# Designing a minibinder for a DUF6924 protein

The target is a DUF6924 domain-containing protein from Actinoplanes, possibly just one domain of it. The binding site combines short helices with neighbouring loops, and the binder is a helical protein of 82 residues.

Target sequence: MTELNLPDVDSPLLVRTNFAYPEEWAALVKAAAAPSARDGFTASFEVVDDPAYDGVTPARLLTLVPADPKQSFVLVADELALAHPEFPILVINLDEDDEDEDEDEDDEDDDEDGDGEDEEQGPGSRYGTTFRVVAAELWSVENNLSLANMDWDDFADNVEGDGIFRGFA

Starting binder: SEWAKALEIAMKKAANNIVYHIKGVKNLTKEEKRKLAEKIYDRLEEVLEEAIEEELSVEEFKEELEELKEEIIEEIEEMEER

Folding the sequences together gives this model.
Amino acid sequence: MTELNLPDVDSPLLVRTNFAYPEEWAALVKAAAAPSARDGFTASFEVVDDPAYDGVTPARLLTLVPADPKQSFVLVADELALAHPEFPILVINLDEDDEDEDEDEDDEDDDEDGDGEDEEQGPGSRYGTTFRVVAAELWSVENNLSLANMDWDDFADNVEGDGIFRGFA
Amino acid sequence: SEWAKALEIAMKKAANNIVYHIKGVKNLTKEEKRKLAEKIYDRLEEVLEEAIEEELSVEEFKEELEELKEEIIEEIEEMEER
Repeated sequence: MTELNLPDVDSPLLVRTNFAYPEEWAALVKAAAAPSARDGFTASFEVVDDPAYDGVTPARLLTLVPADPKQSFVLVADELALAHPEFPILVINLDEDDEDEDEDEDDEDDDEDGDGEDEEQGPGSRYGTTFRVVAAELWSVENNLSLANMDWDDFADNVEGDGIFRGFA
Repeated sequence: SEWAKALEIAMKKAANNIVYHIKGVKNLTKEEKRKLAEKIYDRLEEVLEEAIEEELSVEEFKEELEELKEEIIEEIEEMEER
């Protein structure tokens, strides 16, 4: 067991998980903190820049989150985020509601293998799901999710075909 | 429908702009900001529902949103000032 623990702070975390691109890391952080070009809006986040996180996967990060996290998401600067010119930061959902296990078969169509029309169930549990946001648009994701102004699906349903949110059209 | 989606996107853009102004109010706690954001978003959803029921064009709705957004932002800025 390593002694990895994520900080339990009020700000969203931006966790560096790749250390092979130091200049790109600096550029990503600068872009993520920069005011938006049109309106001057900024994201607020706290950086976790610790080599002990090198190569840590999203699944491992989920085991490191405090039991009752103060934020509903965590941000990751991984290899893909650092190697792409738009710095598409990974956003991981930490919201565990929808743990209503009373999913039963109101209708006989159950159940596990059944498909049912349980569309809410398939996408209903969003814990651990992800999307990416270009660094220049991080302010939108951060402000809205941090204040619970919009929901996860407001962003996840508006990513482009490559899974990257680049702003509301 | 495409029309209803366009109204919803317009509302989300207005909400997106407003939430940043809520974030900037220094004399509110984070919980107070979340409650304010919730109240304002509920108001925007009501306006969206009315626009759908009245079958406003996207352009008409955007004009109403812009006026409402400016009023809301001014109210938020007055909270910060005093």

All structures and changes in binding described here are computed, and none is measured. Each mutant carries swaps in the binder and is compared with the working design, the best so far.

## Helix 1 and the aspartate

Q: Binder Lys12, on helix 1, packs against target Met150 and Phe168 and forms a salt bridge with Asp154. What does Lys12→Arg do?

A: It is predicted to impair binding, and the mutant has no reliable docked position. Arginine keeps the charge, but its broad, flat tip may fit this spot less well. The starting binder remains the working design.

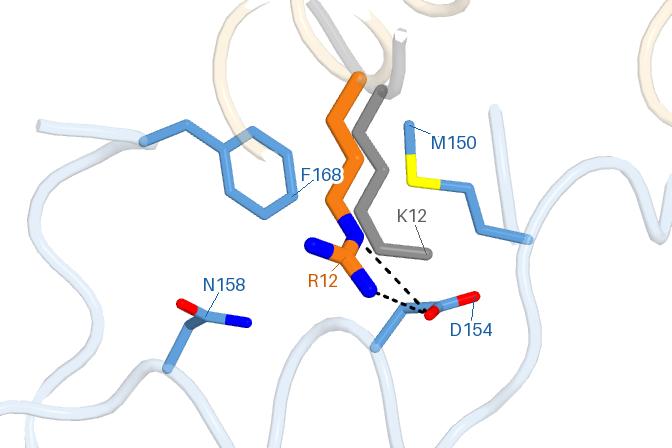
Lys12→Arg near target Met150, Asp154 and Phe168, with the old side chain gray, the new one orange and target residues blue. The close-ups each come from a single predicted structure, whose polar contacts are dashed; the text counts only contacts that most of the models share.

## Helix 2 and the target's loops

Q: On helix 2, Lys30 grazes target Asp10, Gln71, Ser146 and Leu147, while Val47 has no lasting target contact. How does Lys30→Leu with Val47→Tyr fare?

A: The pair is predicted to boost binding greatly, and both swaps enter the working design. Leu30 brushes target Lys70, Gln71, Ser146 and Leu147, while Tyr47 makes no steady contact. Binder Arg34 gains a hydrogen bond to the backbone of target Lys70 and packs on Ala148. Removing a positive charge nearby may help Arg34 settle, but neither swap can be credited alone.

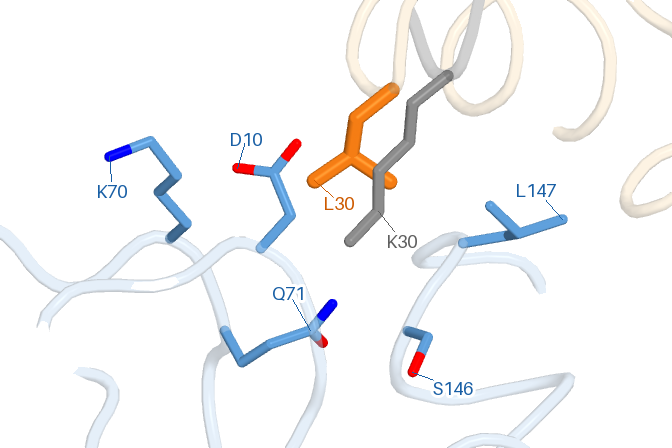
Lys30→Leu beside target Lys70, Gln71, Ser146 and Leu147.

Q: Helix 1's Tyr20 lies against target Phe41 and Thr42, hydrogen-bonding to the latter. Arg34 bonds to the backbones of target Lys70 and Ser146 and packs on Leu147 and Ala148. What follows from Tyr20→Leu with Arg34→Lys?

A: The predicted effect is strongly negative, with no dependable placement. Leucine lacks the ring and hydroxyl, and lysine bridges separate backbone oxygens less readily than arginine. Either loss could be responsible.

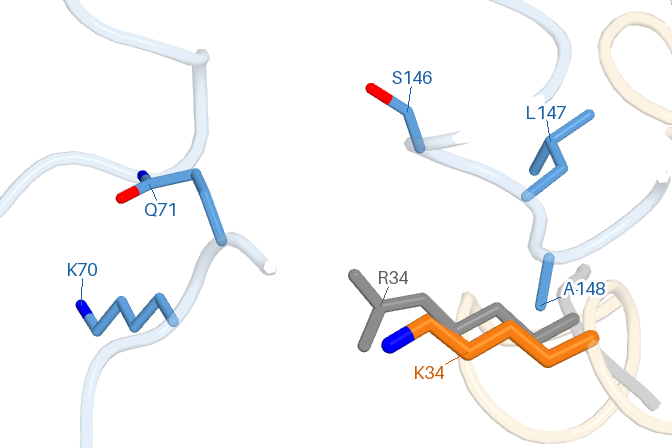
Arg34→Lys near target Lys70, Ser146, Leu147 and Ala148.

Q: Lys13, on helix 1, rests on target Phe168 and bonds to the Ala169 backbone. Helix 2's Tyr41 lightly touches target Asn149 and Met150. What about Lys13→Gly with Tyr41→Arg?

A: This mutant is far inferior by the computed score. Arg41 bonds to the backbones of target Ala148 and Asn149, but Gly13 loses hold of the target. Binder Lys12 and Asn16 leave target Phe168, and binder Tyr20 loses its hydrogen bond. Glycine may loosen helix 1, though the arginine could share the blame.

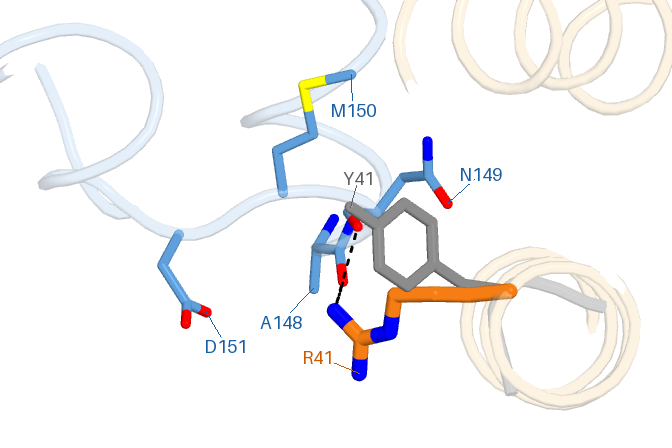
Tyr41→Arg beside target Ala148, Asn149 and Met150.

Q: With binder Tyr41 only skimming target Asn149 and Met150, what does Tyr41→Leu do alone?

A: It is predicted to diminish binding sharply, and the model cannot dock the mutant with confidence. Such light contacts do not explain so large an effect. The ring may shield the interface edge or support the binder's fold.

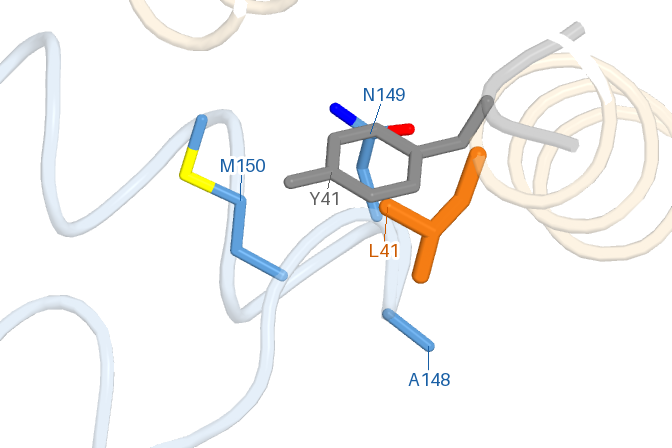
Tyr41→Leu near target Ala148, Asn149 and Met150.

## The middle of helix 1

Q: Tyr20 packs on target Phe41 and Thr42 and bonds to Thr42, while its neighbour His21 has no steady partner on the target. How does Tyr20→Leu with His21→Thr compare?

A: Predicted binding falls steeply, and no convincing complex emerges. Both mutants carrying Leu20 fare badly, which suggests that this loop favors tyrosine. However, leucine is never tried alone, and threonine may also weaken the helix.

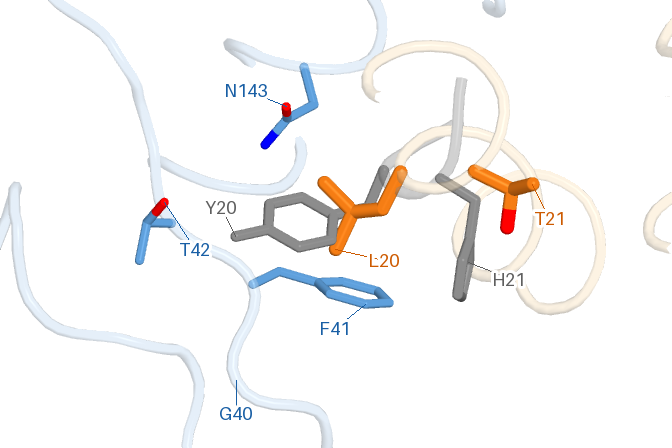
Tyr20→Leu and His21→Thr, with target Phe41, Thr42 and Asn143.

Q: Ala15 just reaches target Asn144, Asn149 and Met150. One turn along, Val19 nestles against target Asn143, Leu147 and Asn149. What comes of Ala15→Ile with Val19→Ile?

A: The swaps are predicted to impair binding severely. Ile15 packs on target Met150, Ile19 keeps valine's partners, and binder Tyr41 settles onto target Asn149. Yet binder Ile9 loses its packing on target Phe168, and binder Arg34 leaves target Ala148. Extra bulk in the middle may lever these outer contacts apart.

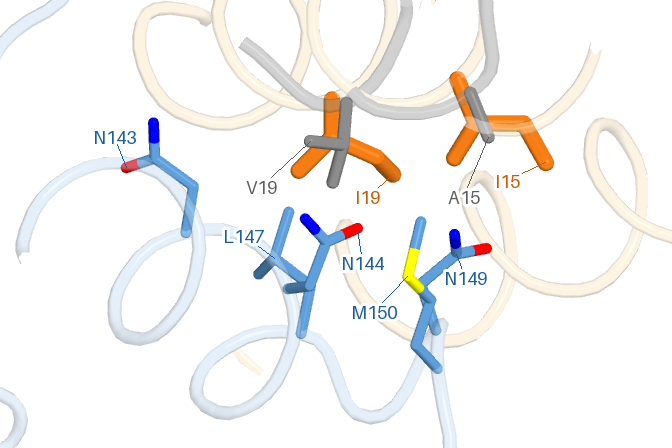
Ala15→Ile and Val19→Ile among target Asn143, Leu147, Asn149 and Met150.

Q: Ile9, early in helix 1, leans on target Phe168, and Val19 sits against target Asn143, Leu147 and Asn149. What happens with Ile9→Trp and Val19→Gln?

A: The mutant is much inferior by the computed score, and its placement is uncertain. Tryptophan may crowd the phenylalanine, or the longer, polar glutamine may suit valine's snug spot poorly.

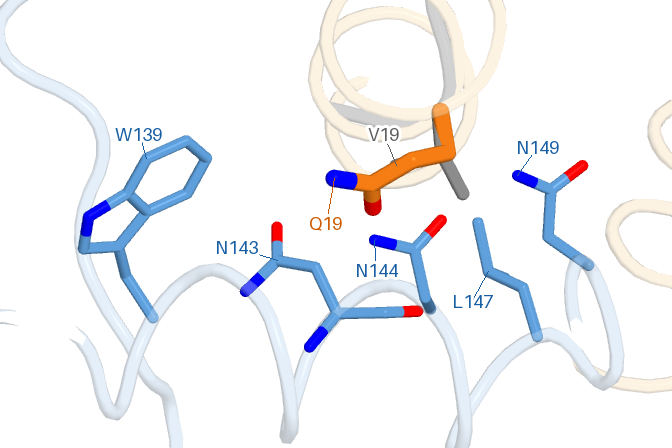
Val19→Gln near target Asn143, Leu147 and Asn149.

## Side chains flanking the centre

Q: Lys12 pairs with target Asp154 and lies along Met150 and Phe168, while Arg34 holds the backbones of target Lys70 and Ser146. What is the effect of Lys12→Pro with Arg34→Gln?

A: The predicted effect is heavily negative, and no trustworthy binding arrangement appears. Proline cannot form the salt bridge and tends to break helices. Glutamine is neutral and probably too short to replace arginine's bonds.

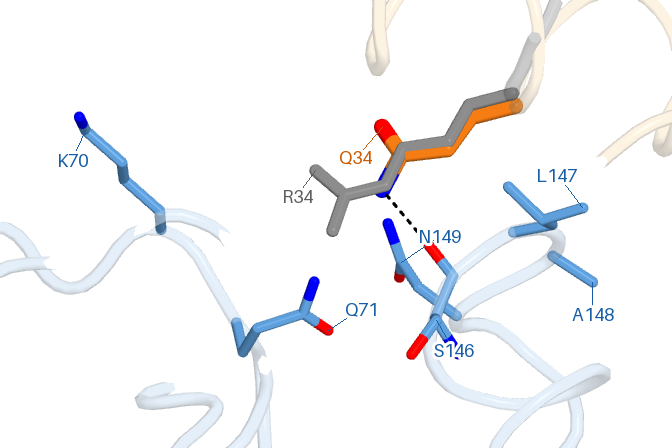
Arg34→Gln beside target Lys70, Ser146, Leu147 and Ala148.

Q: Lys13 contacts target Phe168 and the Ala169 backbone, and Tyr20 both packs on and bonds to the target's Phe41–Thr42 loop. How does Lys13→Ala with Tyr20→Phe fare?

A: Together they are predicted to diminish binding greatly. Ala13 makes no lasting contact. Phe20 keeps the packing but has no hydroxyl for target Thr42. Each swap removes a hydrogen bond, so both may contribute.

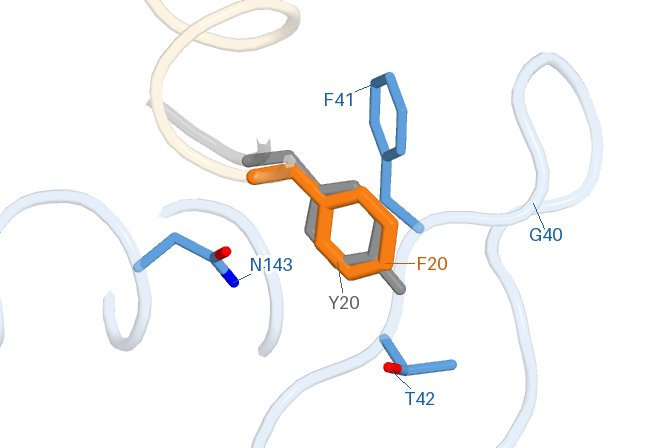
Tyr20→Phe against target Phe41 and Thr42.

Q: Lys12 supplies packing and the salt bridge to target Asp154, while Val19 touches target Asn143, Leu147 and Asn149. What about Lys12→Leu with Val19→Asp?

A: A large loss of binding is predicted. Leu12 packs on target Met150, Asp154 and Phe168, but the salt bridge is gone, and binder Glu8 now lies near the like-charged Asp154. Asp19 bonds to target Asn149, though burying its charge beside Leu147 is probably costly. Despite some new packing elsewhere, binder Tyr20 and Lys23 lose their bonds to target Thr42, and Lys23 also releases Ser44.

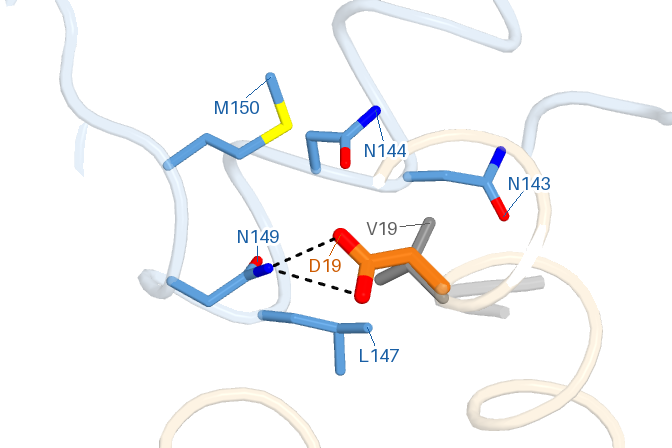
Val19→Asp among target Asn143, Asn144, Leu147 and Asn149.

## Around the target's leucine

Q: Helix 1's Ile22 packs on target Leu147, and helix 2's Ala37 on target Asn149. What do Ile22→Lys and Ala37→Gln do?

A: They are predicted to impair binding badly, leaving the docking unresolved. Lysine brings charge to a hydrophobic contact, and glutamine may need more room than alanine's spot offers.

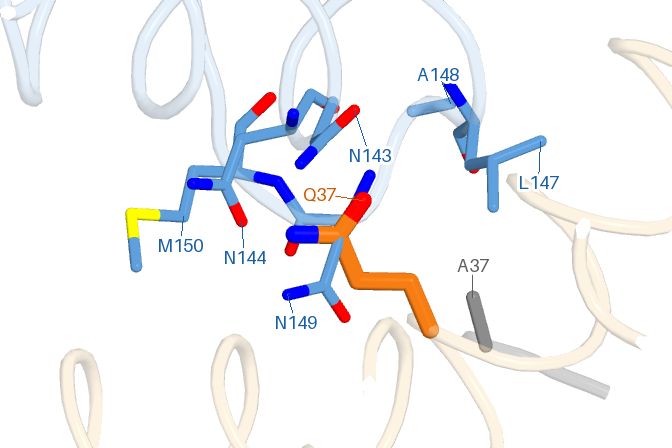
Ala37→Gln, overlaid on the working design's pose, near target Leu147, Ala148 and Asn149.

Q: Arg34 bonds to the target backbone and covers Leu147 and Ala148, while binder Tyr41 grazes target Asn149 and Met150. How does Arg34→Phe with Tyr41→Thr compare?

A: It is far inferior by the computed score and lacks a credible docked position. A phenyl ring cannot donate arginine's hydrogen bonds. Losing Tyr41 could also suffice, given the result with leucine there.

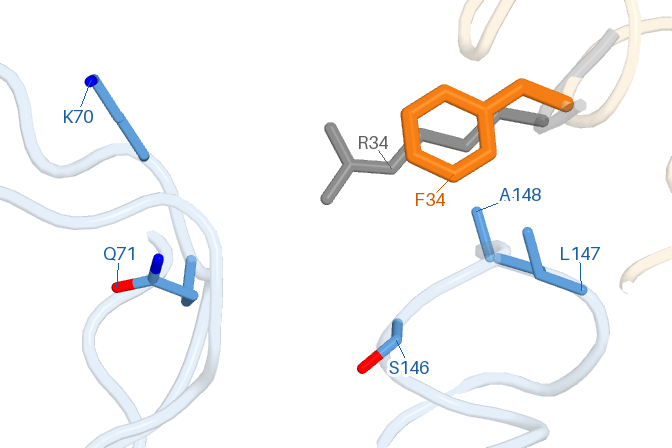
Arg34→Phe near target Lys70, Ser146 and Leu147.

Q: Arg34 reaches the backbones of target Lys70 and Ser146, and Ala37 sits against target Asn149. What follows from Arg34→Leu with Ala37→Thr?

A: The predicted effect is again strongly negative, with no settled placement. Leucine offers only packing, and branched threonine may crowd the asparagine. Every replacement of Arg34 has come with a second swap, so its importance remains an inference.

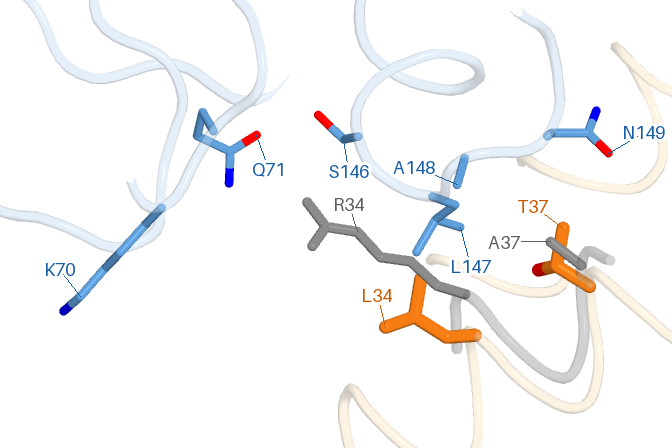
Arg34→Leu and Ala37→Thr beside target Ser146, Leu147, Ala148 and Asn149.

## Polar contacts and the binder's scaffold

Q: Lys13 touches target Phe168 and Ala169. Lys23, late in helix 1, bonds to target Ser44, Asn143 and the Thr42 backbone, and forms a salt bridge with Glu142. What about Lys13→Ala with Lys23→Arg?

A: The pair is predicted to diminish binding substantially. Arg23 keeps only the salt bridge, Ala13 has no steady contact, and binder Ile9 slips off target Phe168. Lysine's compact tip probably fits this polar cluster better, although the alanine may account for part of the loss.

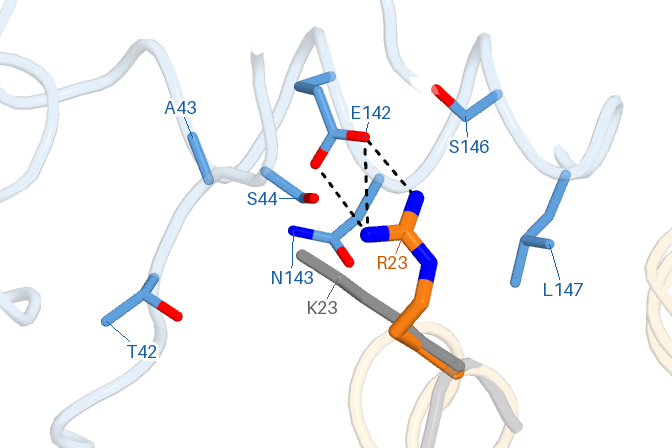
Lys23→Arg among target Thr42, Ser44, Glu142 and Asn143.

Q: Ile72, on helix 3, has no steady contact with the target. What does Ile72→Glu do?

A: It is predicted to impair binding severely, and the complex cannot be modelled with confidence. Interface contacts offer no explanation. The isoleucine may help hold the binder's helices together, a job that charged glutamate would do poorly.

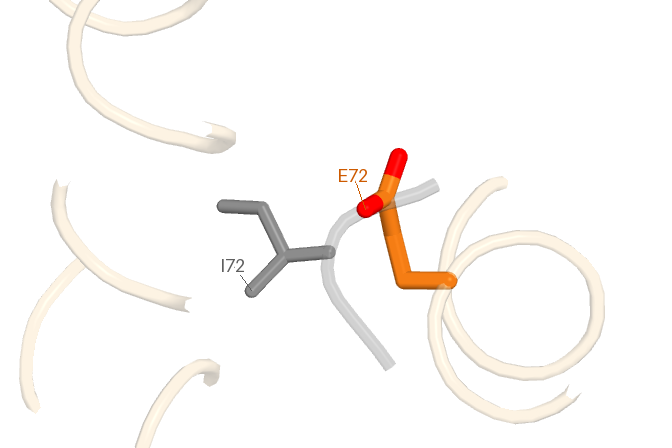
Ile72→Glu, with no target residue close enough to draw.

Q: Ala15, in the middle of helix 1, lightly touches target Asn144, Asn149 and Met150. How does Ala15→Ser fare?

A: It is predicted to improve binding and joins the working design. Ser15 hydrogen-bonds to target Asn149, and binder Tyr41 now packs on that same residue. The Tyr41 contact also appeared in the Ile15 mutant, so the likelier advantage is a hydrogen bond gained with little added bulk.

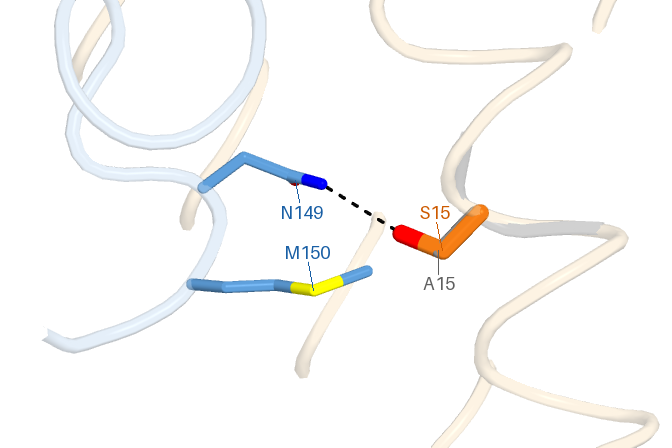
Ala15→Ser beside target Asn149 and Met150.

## What this target wants

The best design carries Ala15→Ser, Lys30→Leu and Val47→Tyr. It is far superior to the start by the computed score, and its interface is modelled with confidence.

Final binder: SEWAKALEIAMKKASNNIVYHIKGVKNLTLEEKRKLAEKIYDRLEEYLEEAIEEELSVEEFKEELEELKEEIIEEIEEMEER

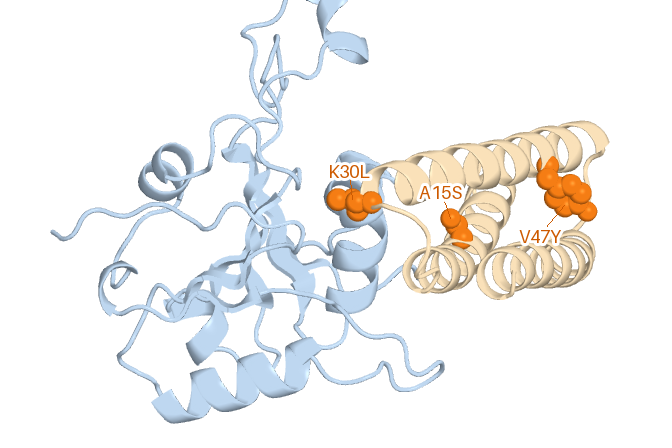
The final complex, with the target pale blue, the binder pale orange and the changed side chains as orange spheres.

On helix 1, the predictions favor Ile9, Lys12 and Lys13 around target Phe168, with lysine at 12 pairing with target Asp154. In the middle, they favor a small hydrogen-bonding residue at 15 and compact hydrophobic ones at 19 and 22, facing target Asn149 and Leu147. Binder Asn16, never swapped, bonds to target Ser140 and Asn144. Further along, Tyr20 offers a ring and hydroxyl to the target's Phe41–Thr42 loop, and Lys23 fits the polar cluster around target Glu142.

On helix 2, they favor arginine at 34 for the target's backbone, a small residue at 37 and tyrosine at 41, along with the Leu30 and Tyr47 pair. Since many swaps came in pairs, several of these preferences are tentative.

The predictions argue against bulk or charge at the centre, glycine or proline within helix 1, and charge at Ile72. They also discourage treating lysine and arginine as interchangeable against this target.